The target is a Knr4/Smi1-like domain-containing protein from Actinomycetes.

Target sequence: MMNDLAETLPQIAASLQRLGRRTLLQSLKPGLERGEIVQQLSTAGFDSPIELHELYSWHDGTSTIDVALDDIHLFPGFYLLSLEDAIVNCLAFAADPRWGRGWLPVFANGGGDFYVIDLAPASGAVIRHFRIDEDEHPVEFSSLSDMAATLVAAFDENVFFLDPEGYLEMDDLRFASLAGQLNPTVAWWSED

Starting minibinder sequence: MSKIEKRKLRRFIGRNGPLGFPFIRSLKENGNPEDTQKEILEKFKKAIKEFMEKMLKIFLKLR

Every structure and binding outcome here is a computer prediction, not a measurement.

Is predicted binding weaker or stronger with tyrosine in place of both Arg11 and Ile13 of the binder, and valine in place of Phe44? Much weaker, so the starting design remains the current lead. Arg11, on the binder's first helix, forms salt bridges with the target's Glu169 and Asp172. Tyrosine still packs there and hydrogen-bonds to the backbone of target Leu168, but it has no charge to offer. Tyr13 finds no lasting partner. On the third helix, Val44 keeps the target's Phe93 but loses Gly112 and Ile132. Lost charge pairing and thinner packing may both contribute.

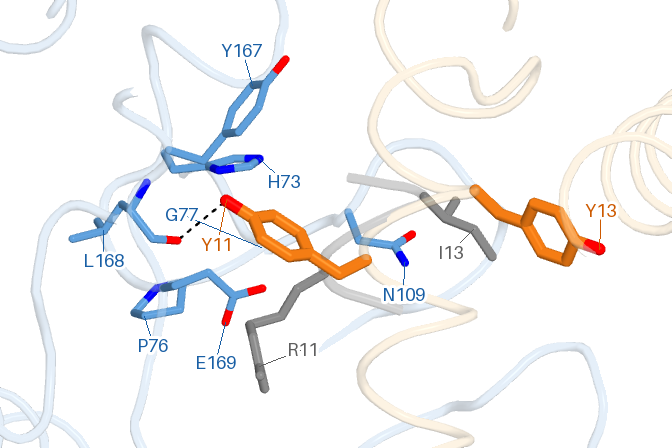
Tyrosine in place of Arg11 and Ile13, with old side chains gray, new ones orange, and target residues, including His73, Leu168 and Glu169, blue. Only one of the repeated predictions is pictured each time, with dashes for its possible hydrogen bonds; only those that persist from model to model count as bonds in the text.

Would serine in place of Ile4 and phenylalanine in place of Lys8 be worth keeping? No, predicted binding declines. The binder's Ile4 rests against the target's Asp172 and Leu173, which the small, polar serine only grazes. Phe8, like the lysine before it, hardly reaches the target, so the mutant seems to give up a hydrophobic contact with little in return.

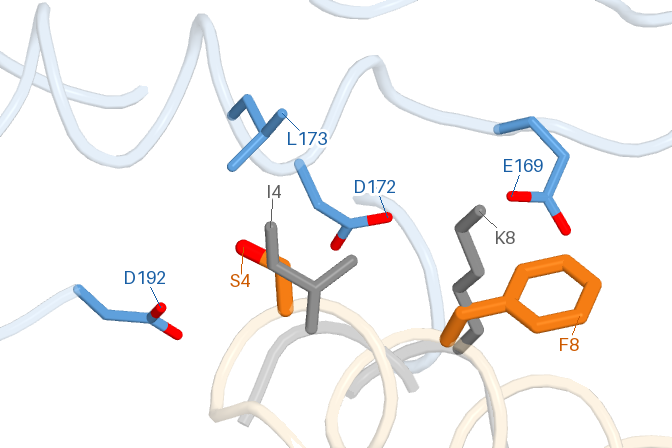
Serine in place of Ile4 and phenylalanine in place of Lys8, near target Glu169, Asp172 and Leu173.

Is the binder expected to bind better with tyrosine in place of Arg7 and asparagine in place of Ile24? No, worse. Arg7 hydrogen-bonds to the target's Tyr115 and pairs with its Glu140, while tyrosine makes hydrogen bonds to Glu140 and Trp188. On the binder's second helix, Ile24 covers the target's Asn89, Ala92 and Phe93, a largely nonpolar patch that asparagine fails to hold. That loss is a plausible cause, though this mutant cannot separate the edits.

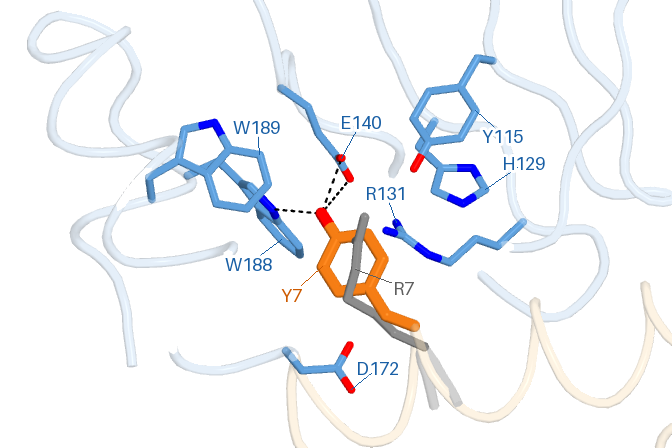
Tyrosine in place of Arg7, with target Tyr115, Glu140 and Trp188.

Can a mutant with isoleucine in place of Lys6, alanine in place of Arg15 and tryptophan in place of Phe44 out-bind the current lead? No, it is predicted to fall far short. In the current lead, Lys6 pairs with the target's Glu134, and Arg15 with its Asp163 and Glu169. Neither replacement can form a salt bridge, and tryptophan needs more room than phenylalanine. The mutant cannot be placed reliably on the target, however, so there are no new contacts to explain the result.

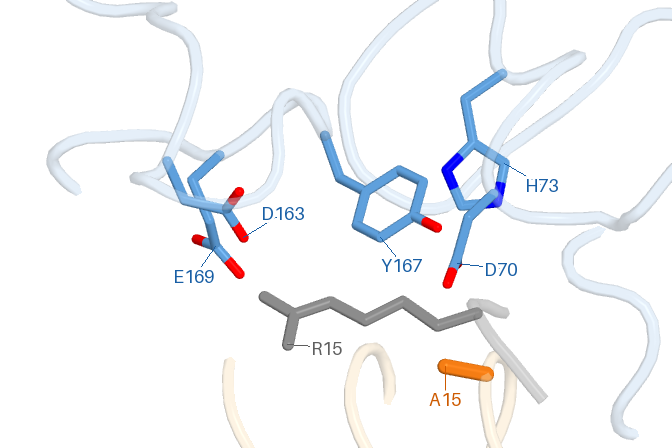
Alanine in place of Arg15, with target Asp70, Asp163, Tyr167 and Glu169.

Does modelled binding become weaker or stronger with arginine in place of Phe21 and glutamine in place of Phe44? Weaker. Phe21, in a binder loop, only skims the target, and arginine there gains a salt bridge to target Asp85. Gln44, however, gives up the ring's packing against the target's Phe93, Gly112 and Ile132. The new charge pair apparently does not make up for that loss.

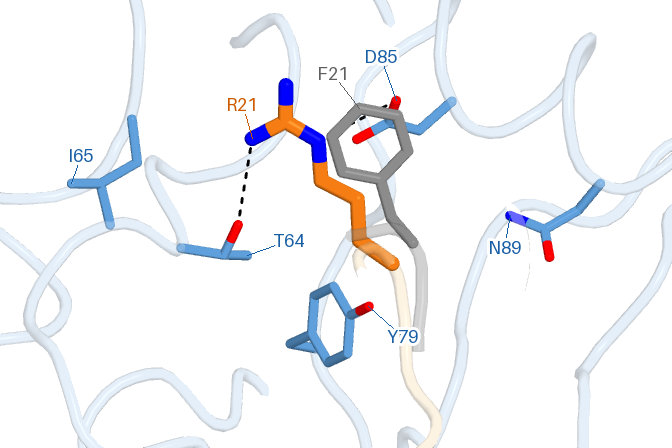
Arginine in place of Phe21, with target Thr64, Tyr79 and Asp85.

If the binder took asparagine in place of Arg11 and threonine in place of Ile24, would they be worth keeping? No, computed binding declines sharply. The short, neutral Asn11 loses the salt bridges to target Glu169 and Asp172. Thr24 lies against target Asp85 instead of the patch around Ala92 and Phe93. The binder shifts, and its Arg7 leaves the target's Tyr115 and Glu140 for the acids that Arg11 held. Loosening two helices at once may be why the drop is so large.

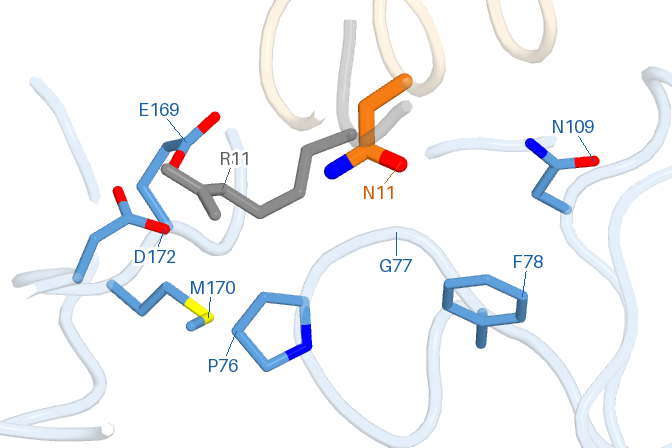
Asparagine in place of Arg11, with target Gly77, Glu169 and Asp172.

Does the binder bind better with tyrosine in place of Phe44 and valine in place of Ile48? Yes, the prediction is better, and this mutant becomes the current lead. Tyr44 keeps an aromatic ring, now against the target's Asn89 and Ala92, and adds a hydrogen bond to Asn89. One helical turn along, the smaller Val48 retains target Gly111 but lets go of Ile132. A ring with a polar tip may suit this partly polar surface, although the gain belongs to the pair of edits.

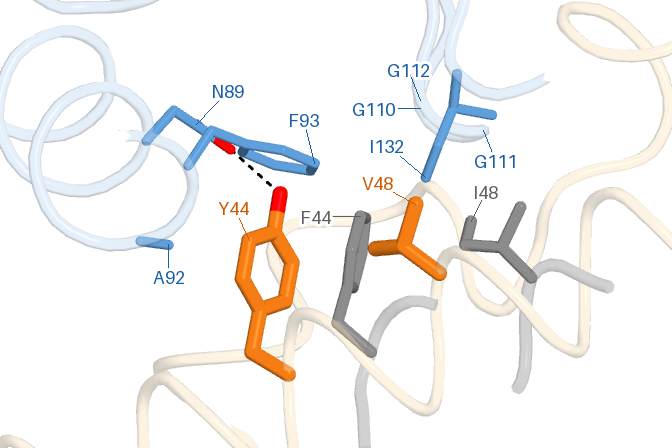
Tyrosine in place of Phe44 and valine in place of Ile48, with target Asn89, Ala92, Phe93, Gly111 and Ile132.

Can asparagine in place of Arg25 and phenylalanine in place of Val48 lift the binder above the current lead? No, its predicted binding falls far short. Asn25 loses the hydrogen bond that Arg25 makes to target Thr64 in the current lead. Phe48 touches more of the target, spanning Gly111, Ile132 and Asp133, but the binder moves and its first helix loses packing against the target's Phe78, Asn109 and Glu134. The ring may be too bulky to fit without displacing the rest.

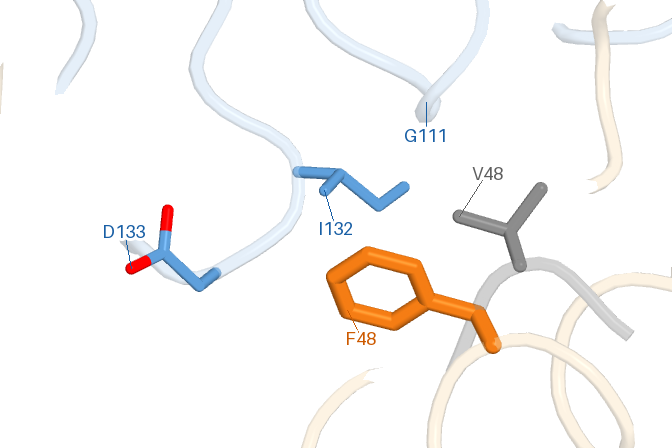
Phenylalanine in place of Val48 near target Gly111, Ile132 and Asp133, with the old binder laid onto the new pose.

Is binding expected to be weaker or stronger with alanine in place of Gly14 and threonine in place of Phe23? Stronger, and both edits join the current lead. Gly14 makes a backbone hydrogen bond to target His73, whereas alanine packs against target Gly77. Alanine also favors a helix more than glycine does, which may help. Binder loop position 23 has no stable target contact before or after. The binder settles differently, bringing its Phe21 onto target Gly110 and its Arg15 into a salt bridge with target Asp163, so the benefit could be indirect and could come from either edit.

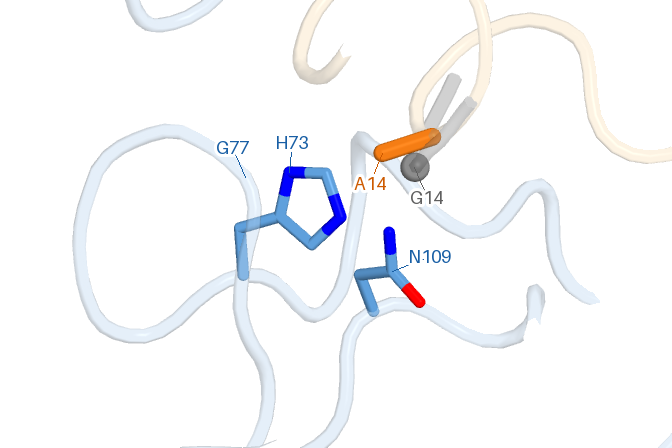
Alanine in place of Gly14, with target His73, Gly77 and Asn109.

Would it pay to adopt leucine in place of Phe21 and glutamate in place of Arg25? Not especially; predicted binding barely changes, and the current lead stays. Leu21 draws back from the target's Gly110 and Gly111. Glu25 forfeits salt bridges to target Glu84 and Asp85 and sets a negative charge beside Asp85, though it gains a hydrogen bond to Asn89. That even a charge reversal is tolerated suggests these salt bridges add little.

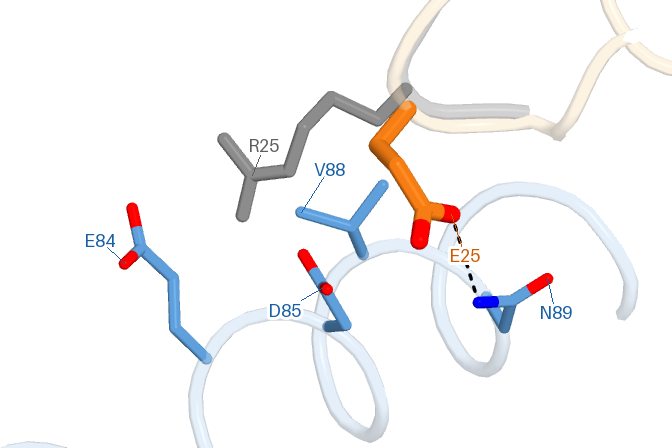
Glutamate in place of Arg25, with target Glu84, Asp85 and Asn89.

Does the binder hold the target better with leucine in place of Arg11, serine in place of Leu19 and arginine in place of Lys45? No, it is predicted to do worse. Leu11 still packs against the target's Pro76 and Glu169, but loses Met170 and the salt bridges. Ser19 gives up only a faint touch on target Val67, and Arg45 pairs with target Asp96 just as lysine does. Position 11 shows the clearest change in contacts, though its effect is not isolated.

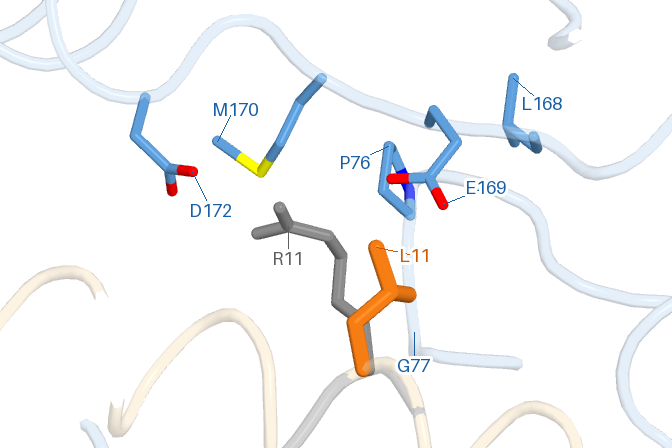
Leucine in place of Arg11, with target Pro76, Glu169, Met170 and Asp172.

Can a mutant with glutamate in place of both Arg11 and Leu41 out-bind the current lead? No, its computed binding is far weaker. Glu11 faces the target's Glu169, turning attraction into likely repulsion. On the third helix, Leu41 lies across the target's Phe93, Ala95 and Asp96, while glutamate meets only Pro97. The binder shifts, and its Arg7 again leaves target Tyr115 and Glu140. Both new acids replace residues that sit beside target acids, which probably explains the poor fit.

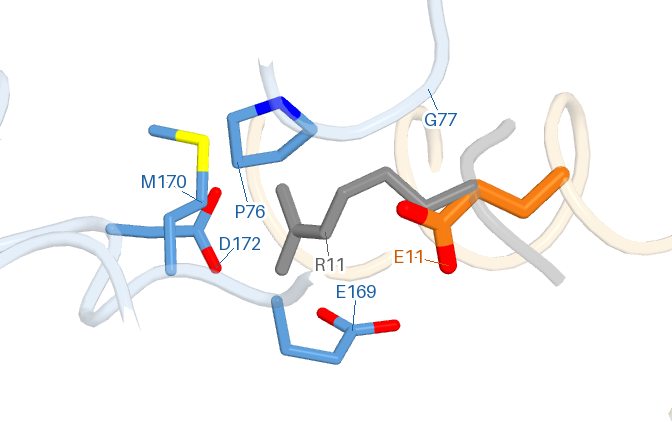
Glutamate in place of Arg11, with target Pro76, Glu169 and Asp172.

Is the modelled interaction weaker or stronger with isoleucine in place of Gly17, phenylalanine in place of Gln37 and arginine in place of Met52? Stronger, and the current lead takes on all three edits. Ile17 reaches from the binder's loop to the target's Leu69 and Gly110, where glycine has no lasting contact. Phe37 keeps target Leu91 and Ala92 and adds Val88, a nonpolar stretch suited to its ring. Met52 merely rests against target Asp133, whereas arginine forms salt bridges with Asp113 and Asp133 and hydrogen-bonds to the backbone of Gly111. Each edit adds contacts, and any of them may contribute.

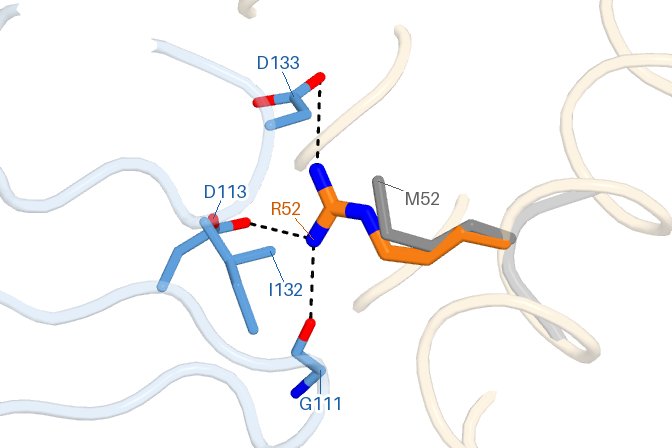
Arginine in place of Met52, with target Gly111, Asp113, Ile132 and Asp133.

Would arginine in place of Glu5, tyrosine in place of Arg7 and lysine in place of Arg25 be worth keeping? Not especially; predicted binding hardly moves, and none is carried forward. Binder position 5 stays out of steady contact, and Lys25 preserves the salt bridges to target Glu84 and Asp85. Tyr7 exchanges arginine's links to target Tyr115 and Glu140 for hydrogen bonds and packing with Glu140 and Trp188. This looks like an even trade, hinting that Asn24 is the costlier edit in the earlier Tyr7 mutant, although the backgrounds differ.

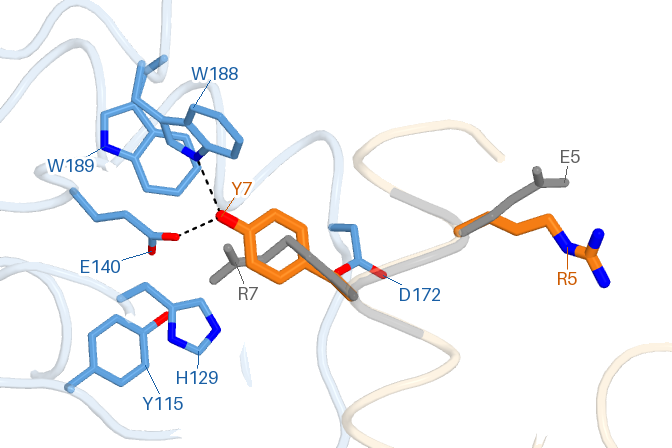
Tyrosine in place of Arg7 and arginine in place of Glu5, with target Tyr115, Glu140 and Trp188.

Is the binder predicted to bind better with isoleucine in place of Arg11 and arginine in place of Leu19? No, about the same, so the current lead stays. Ile11 loses the salt bridges but keeps packing against the target's Pro76 and Met170, and Arg19 lies on target Val67 as leucine does. Meanwhile, the binder's Lys8 picks up target Asp172. That pairing, the retained packing or the broader interface of the current lead may cushion the loss. A positive charge at binder position 11 is evidently not always required.

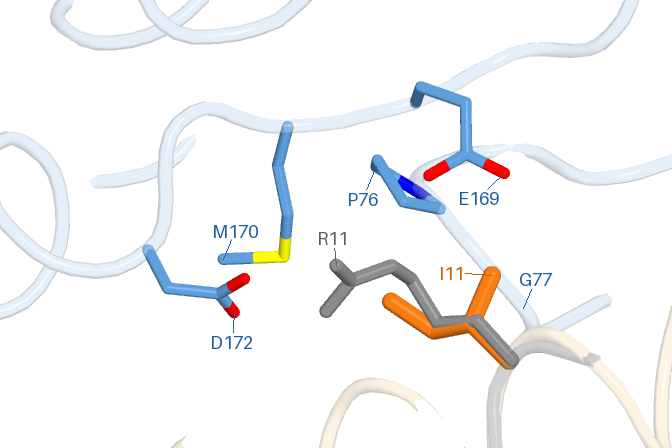
Isoleucine in place of Arg11, with target Pro76, Glu169, Met170 and Asp172.

The best design overall carries Ala14, Ile17, Thr23, Phe37, Tyr44, Val48 and Arg52. It is predicted to bind far better than the start, and its interface is modelled with confidence.

Final sequence: MSKIEKRKLRRFIARNIPLGFPTIRSLKENGNPEDTFKEILEKYKKAVKEFREKMLKIFLKLR

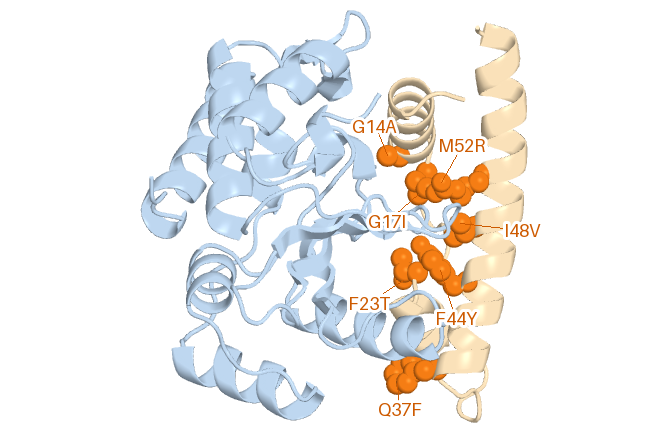
The whole final complex, with the target pale blue, the binder pale orange, and side chains that differ from the start as orange spheres.

The predictions favor a binder that meets this target's acids with positive side chains and covers its nonpolar patches with hydrophobic ones. On the binder's first helix, Lys6, Arg7, Arg10, Arg11 and Arg15 engage the target's Asp133, Glu134, Glu140, Asp163, Glu169 and Asp172, while Arg52 on the third helix reaches target Asp113 and Asp133. Binder Ile24, Phe37 and Leu41 cover the target helix from Val88 to Ala95, and binder Ile4, Ala14 and Ile17 add packing elsewhere. Beside the target's loop from Gly110 to Gly112, the favored binder pair is tyrosine at 44 with a compact valine at 48.

There is some latitude in the binder: position 25 accepts either charge, and tyrosine at 7 and isoleucine at 11 each appear in a mutant that ties. What to avoid is inferred from combined edits, but the predictions point away from small polar residues at 4 and 24, acids at 11 and 41, a bulky ring at 48, and valine, glutamine or tryptophan at 44. They also favor keeping the first helix's salt bridges unless other contacts can take their place.